Nanobody design against the plasmid stabilization protein ParE

The target is the plasmid stabilization system protein ParE from Sphingobacteriaceae.

Target sequence: MSLPILWTDEAKETFDNTLIQIEHKWGTSSAAKFVSQANRTLNTITLQPYLFKASYTSNVRQAFITKQTSMFYEVHSTYIAVLFFWDNRQEPIL

Starting nanobody (VHH): QVQLVESGGGLVQVGGSLRLSCVVSGSINYALSMGWYRQAPGKRREMVADILGRSSTNYAGSVKGRFTISRDNAKKTSYLQMNNVKPEDTGVYYCRLEDYYVYWGQGTQVTVSS

Predicted starting complex, target first:
């Protein structure tokens, strides 16, 4: 049984900003590929919520969408919270 | 459970306009993409327009410049504004939403008459 996905406002904003950056830099085809990769990652975490390691300081987990972009999420008893998307070229925050 | 409900279809004269709406209900509070597909009798379902996130739009060549897709994330709704319609636009229009699954609506008929 899979847990439903709920997005925070920050997750929505950072996802959209990531898509804007990808489309600007590499075109619409690359943005569509990123959406497909995000879809597969979300599907994976609904089936295997603990697949990606948690930070030692929090319950926040980092799922790699691509080498350049991560999705941060938490697992709760009845749902999975998608917290934000992050450019991996920036300094780690966990 | 997630449901997509299309509305706004119907009969429209050549050169006219029509606005389709797709409302998402259920436990999804955001979608990776939303889009519109259509199917004419005897043809396969084809992409008409999609929007990735809030701003990355794509259109089939046959509708570019005439149709506009938009989404209202607060209302969990996508819109397809159809302008200057042609007989070839006749068909059943399906809303598509992508999250961790792909969801489809039941479709709404658009018929362009001369």
């Amino acid at each position: 049984m899979s847990l439903p996905i709920l997005w925070t406002d920050e997750a929505k904003e950072t996802f959209d900003n990531t898509l804007i950056q990808i489309e600007h830099k590499w075109g619409t085809s690359s943005a569509a590929k990123f959406v497909s990769q995000a879809n597969r990652t979300l599907n994976t975490i609904t089936l295997q919520p603990y697949l990606f390691k948690a930070s030692y300081t929090s319950n926040v987990r980092q799922a790699f969408i691509t080498k350049q972009t991560s999705m941060f999420y938490e697992v709760h008893s009845t749902y999975i919270a998608v917290l934000f998307f992050w450019d991996n070229r920036q300094e780690p925050i966990l | 459970q997630v449901q997509l409900v299309e509305s706004g279809g119907g009969l429209v004269q050549v050169g006219g306009s029509l606005r389709l709406s797709c409302v998402v209900s259920g436990s999804i509070n955001y979608a990776l993409s939303m889009g519109w597909y259509r199917q004419a009798p005897g043809k396969r379902r084809e992409m008409v327009a999609d929007i990735l996130g809030r701003s990355s739009t794509n259109y089939a060549g046959s509708v570019k410049g005439r149709f506009t897709i938009s989404r209202d994330n607060a209302k969990k709704t996508s819109y397809l504004q159809m302008n200057n319609v042609k007989p070839e636009d006749t068909g059943v229009y399906y809303c598509r939403l992508e999250d961790y699954y792909v969801y489809w609506g039941q479709g709404t008929q658009v018929t362009v008459s001369s």

The site combines a short target strand (I5 to W7) with helical surface between K12 and T46, and mixes hydrophobic, polar and charged side chains. Numbering runs sequentially along each chain, with no antibody scheme. All structures and binding changes here come from a computational model that scores predicted interfaces, and none is measured. Substitutions are always in the binder, and each variant is built on and compared with the incumbent, the best design so far.

Y30F with L32Q, both in CDR1, comes out far behind the starting design in the prediction. Originally, Y30 lies against target W7 and K12 and hydrogen-bonds to D16, while L32 nestles among W7, F15, V35, A38, N39 and L42. The variant has no reliable docking. Losing the hydroxyl and putting an amide in a largely hydrophobic patch could each be costly.

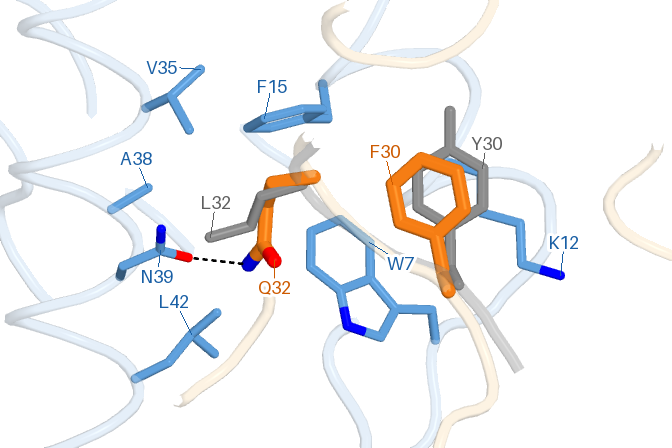
L32Q and Y30F near target W7, K12, F15 and L42, with old side chains gray, new ones orange and target residues blue. Dashes in these pictures mark polar contacts in a single prediction; the description keeps to bonds found in a majority of the models.

S27R in CDR1 with G53S in CDR2 is predicted to bind worse. S27 grazes target I5 and L6, whereas the arginine finds no lasting partner. S53 adds a hydrogen bond to D16, and binder L52 and R54 reach L19 and I20, but L32 loses target L42. That loss may outweigh the additions.

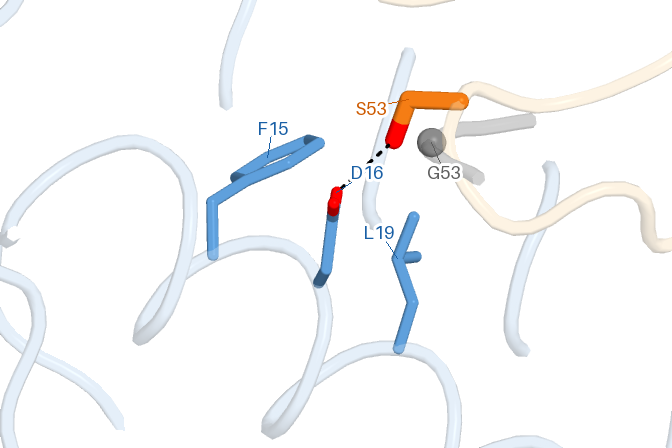
G53S beside target F15, D16 and L19.

With N29Y and Y30Q, the modelled interface deteriorates sharply. N29 had touched target L6 and W7 and hydrogen-bonded to the W7 backbone and to K12. The model cannot place this variant with confidence, perhaps because a bulky ring fits poorly beside the strand, or because glutamine cannot replace the ring at 30.

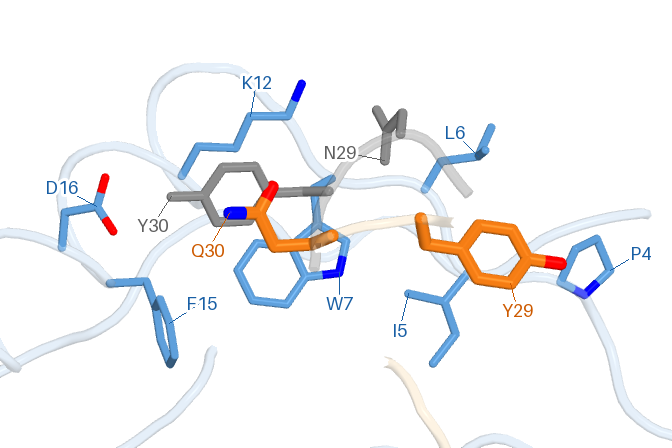
N29Y and Y30Q near target L6, W7, K12 and D16.

N29D with Y101Q in CDR3 ranks higher and becomes the incumbent. D29 keeps the hydrogen bond to the target W7 backbone and forms a salt bridge with K12, a natural partner for a carboxylate. Position 101 is marginal to the interface before and after. Binder R54 adds contact with K12 and a backbone hydrogen bond to D16, and the Y100 backbone now bonds to N39. Neither substitution can be credited alone.

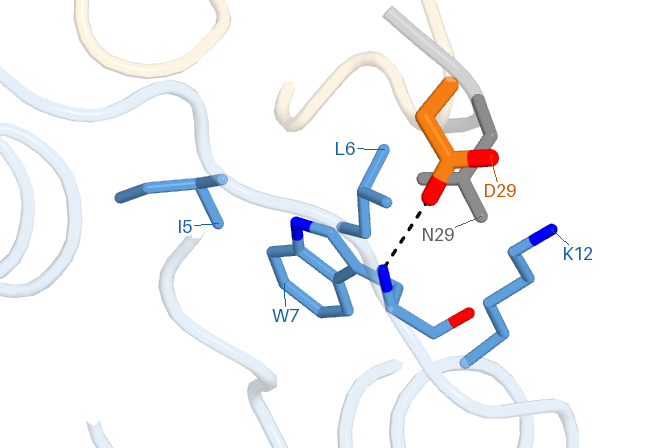
N29D beside target I5, L6, W7 and K12.

N58E in CDR2 with D99L in CDR3 ranks far lower. Position 58 still rests on target T28, and 99 keeps its backbone hydrogen bond to N39. Binder R54 loses K12 and the Y100 backbone loses its bond to N43, but the contacts of the substituted residues do not explain the drop.

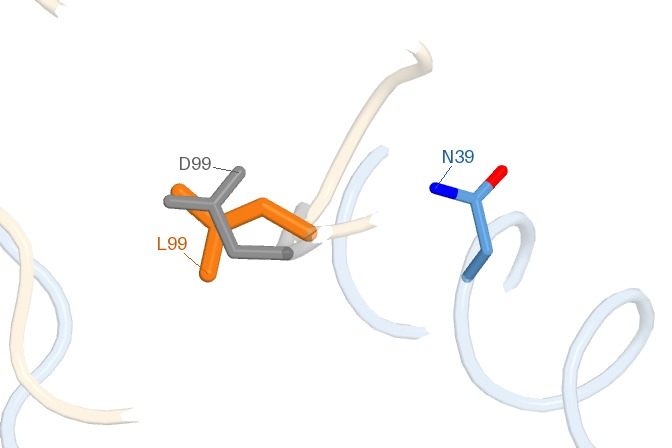
D99L beside target N39.

Predicted binding is greatly reduced by Y30L, L52V and E98D together. In the incumbent, Y30 also touches target F15, L52 in CDR2 covers A31, A32 and V35, and E98 in CDR3 leans on N39. All the replacements are shorter and may fail to reach, though no dependable model of the complex emerges to show this.

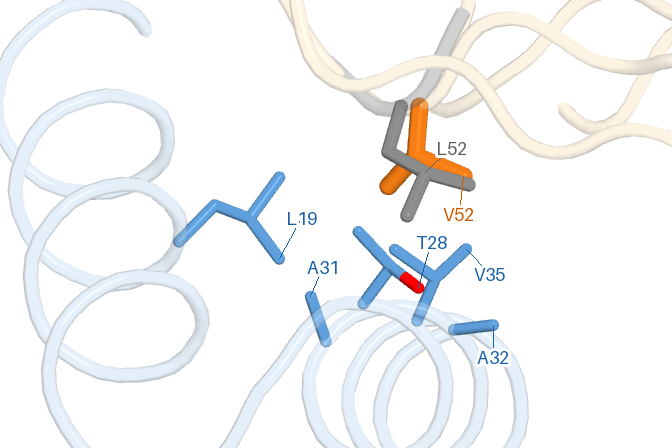
L52V near target A31, A32 and V35.

L32S with D99Y is predicted to bind much worse. Serine keeps target F15 and hydrogen-bonds to N39, but gives up W7, A38 and L42, probably leaving the hydrophobic patch underfilled. Y99 trades the backbone bond to N39 for a bond to the I5 backbone. Binder R54 and Y100 also lose contacts.

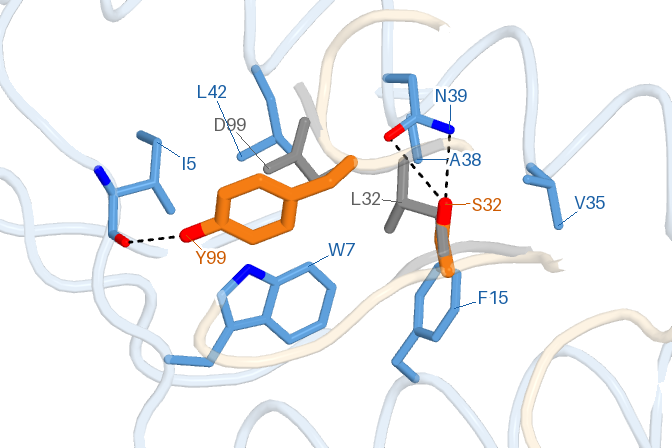
L32S and D99Y near target I5, W7, F15, N39 and L42.

Y30L with S56R in CDR2 comes out behind in the prediction. Leucine retains target W7 and K12 but loses F15 and the hydrogen bond to D16. R56 replaces serine's hydrogen bond to E23 with a salt bridge and touches I20. That pairing looks favorable, so the missing tyrosine is the likelier cause.

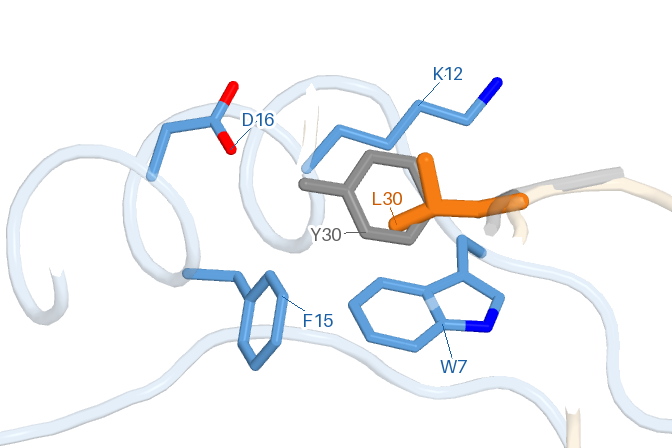
Y30L beside target W7, K12, F15 and D16.

The variant carrying Y30M and Y100K ranks far lower, and its docking is uncertain. Y100 in CDR3 normally covers target I5, L42 and T46 while its backbone bonds to N39 and N43. A charged lysine seems a poor match for that surface, and methionine lacks the hydroxyl that Y30 offers D16.

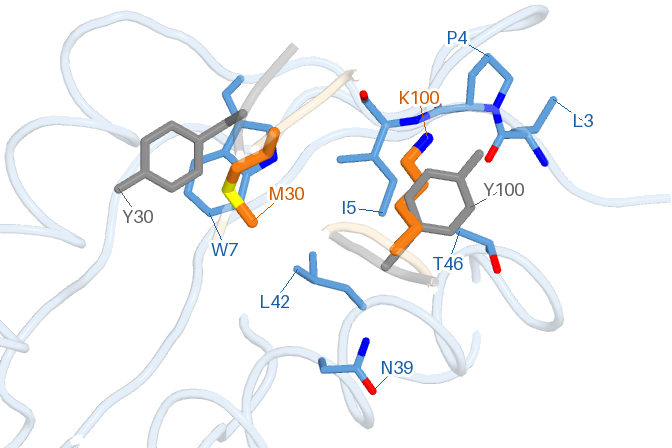
Y100K and Y30M laid onto the incumbent's pose, with target I5, W7, L42 and T46.

L32V with R54D leaves predicted binding much reduced, with no trustworthy placement on the target. Valine has less reach into the patch around target W7 and F15. R54 in CDR2 had formed a salt bridge with D16, so aspartate would plausibly turn attraction into repulsion.

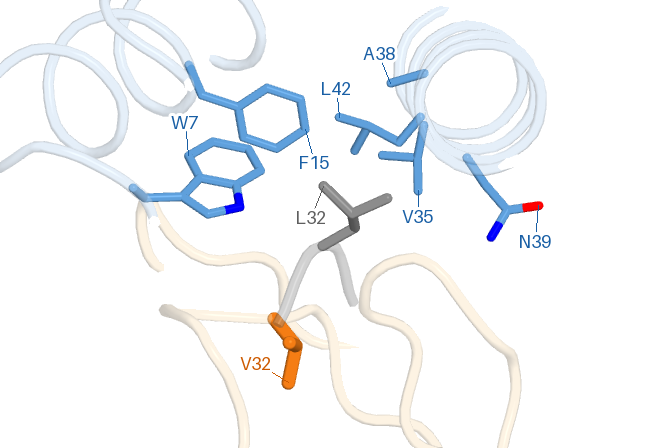
L32V laid onto the incumbent's pose, near target W7, F15, A38 and L42.

L32Y, R54E and S56I together are predicted to bind worse. Y32 keeps most of leucine's partners, swaps target A38 for V35 and hydrogen-bonds to N39, while binder D99 loses its own bond to N39. E54 keeps the backbone bond to D16 but loses the salt bridge and K12. I56 exchanges a hydrogen bond for contact with L19, I20 and E23. The charge reversal is a reasonable suspect but is not isolated.

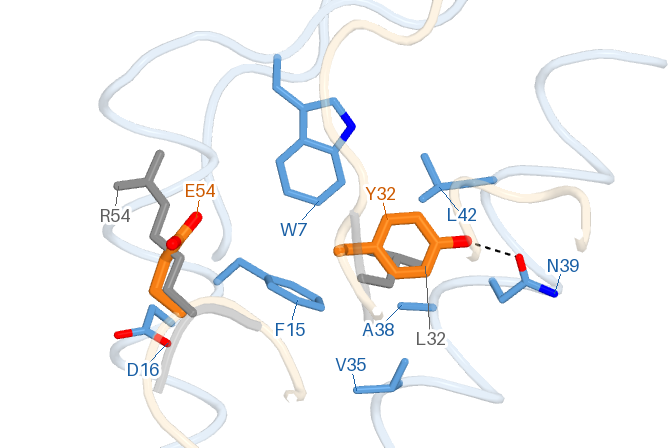
L32Y and R54E near target W7, F15, D16 and N39.

With Y30K and R54I, the design falls far behind in the prediction and has no convincing bound arrangement. This pair removes the hydroxyl and the guanidinium that engage target D16, and may put a positive charge uncomfortably near K12.

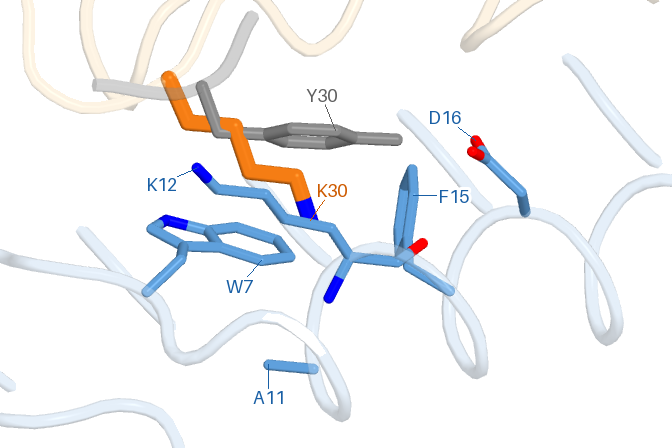
Y30K laid onto the incumbent's pose, near target W7, K12, F15 and D16.

Y30H with T57K in CDR2 also ranks far lower. Histidine stays against target W7 and K12 but loses F15 and the bond to D16, suggesting that this smaller ring cannot stand in for tyrosine. Position 57 only brushes the target with either side chain.

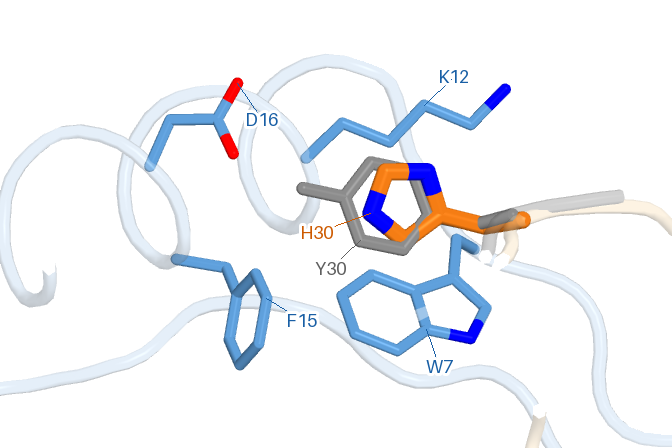
Y30H beside target W7, K12, F15 and D16.

D29N with M34V in CDR1 leaves predicted binding essentially unchanged, and the incumbent stays. N29 keeps the bond to the target W7 backbone and touches L6 and W7, without the K12 salt bridge. Position 34 has no persistent target contact either way, and binder N58 gains a hydrogen bond to T28. The salt bridge therefore looks dispensable, unless other changes compensate.

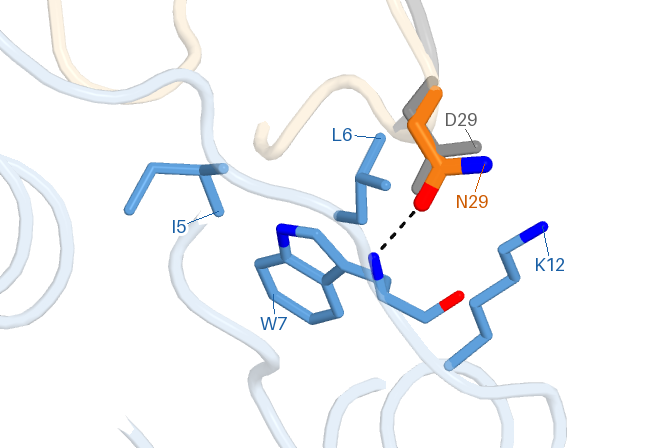
D29N beside target I5, L6, W7 and K12.

With S56V and N58E, the modelled interface improves, and this variant becomes the incumbent. Valine gives up serine's hydrogen bond to target E23 and lies against L19, I20 and E23, while E58 stays on T28. Covering this hydrophobic stretch of helix is a plausible source of the gain. Isoleucine made the same contacts in a variant that ranked lower, but alongside changes at 32 and 54.

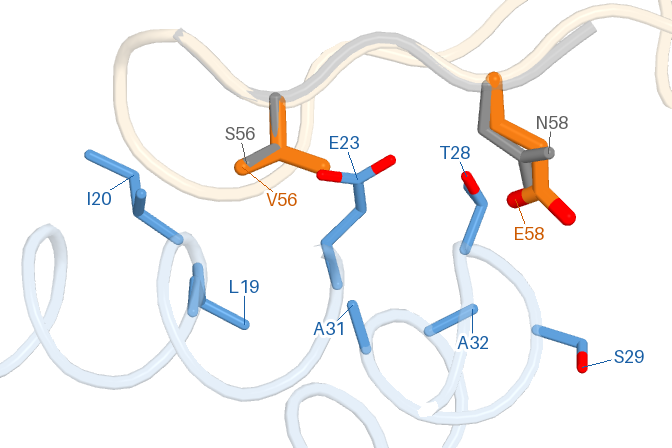
S56V and N58E near target L19, I20, E23 and T28.

M34L, E58R and D99L together come out ahead in the prediction and are carried forward. The longer R58 reaches target A32 as well as T28. L34 stays off the target, and L99 keeps the backbone bond to N39. The salt bridge from binder D29 to K12 is picked up again, and Y100 trades its bond to N39 for a backbone-to-backbone bond with N43. The credit cannot be divided. D99L and N58E, which did badly as a pair, have each now appeared in an improved variant, so their effects seem to depend on context.

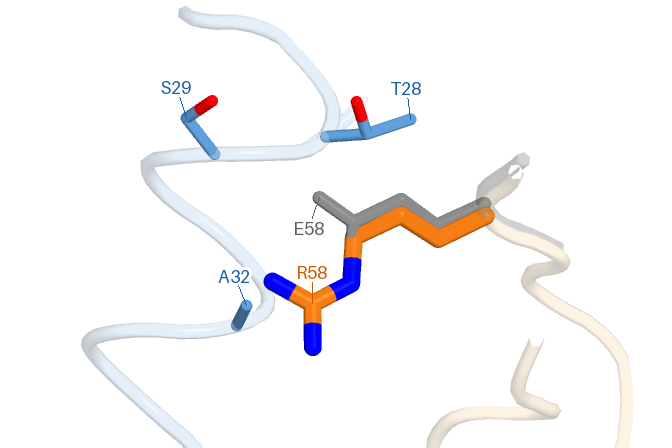
E58R beside target T28, S29 and A32.

This last variant is the best overall. It carries N29D, M34L, S56V, N58R, D99L and Y101Q, has a confidently modelled interface, and is predicted to bind far better than the starting design.

Final sequence: QVQLVESGGGLVQVGGSLRLSCVVSGSIDYALSLGWYRQAPGKRREMVADILGRSVTRYAGSVKGRFTISRDNAKKTSYLQMNNVKPEDTGVYYCRLELYQVYWGQGTQVTVSS

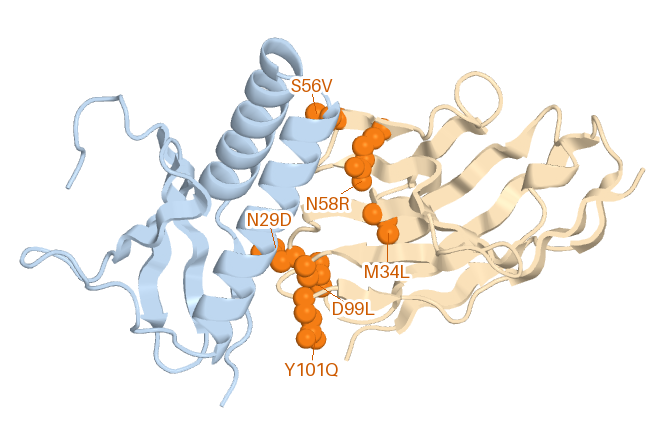
The final complex, with the target pale blue, the binder pale orange and side chains that differ from the start as orange spheres.

The predictions favor a binder that covers the target's hydrophobic patches while engaging D16. That means tyrosine at 30, lying on W7, K12 and F15 with its hydroxyl available to D16; leucine at 32, filling the patch around W7, F15 and L42; and arginine at 54, pairing with D16. Every variant that alters one of these ranks lower, although always with other substitutions present. On thinner evidence, the predictions also favor keeping L52 over target A31, A32 and V35, E98 against N39, and Y100 over I5, L42 and T46.

There is more freedom around this core. Aspartate or asparagine at 29 can bond to the target W7 backbone, valine at 56 suits L19 and I20, and arginine at 58 spans T28 and A32. Position 99 holds N39 through its backbone with either aspartate or leucine. The changes to avoid, by these predictions, are replacing Y30, putting a small or polar residue at 32, removing the positive charge at 54, and giving up core contacts for a new hydrogen bond or salt bridge elsewhere.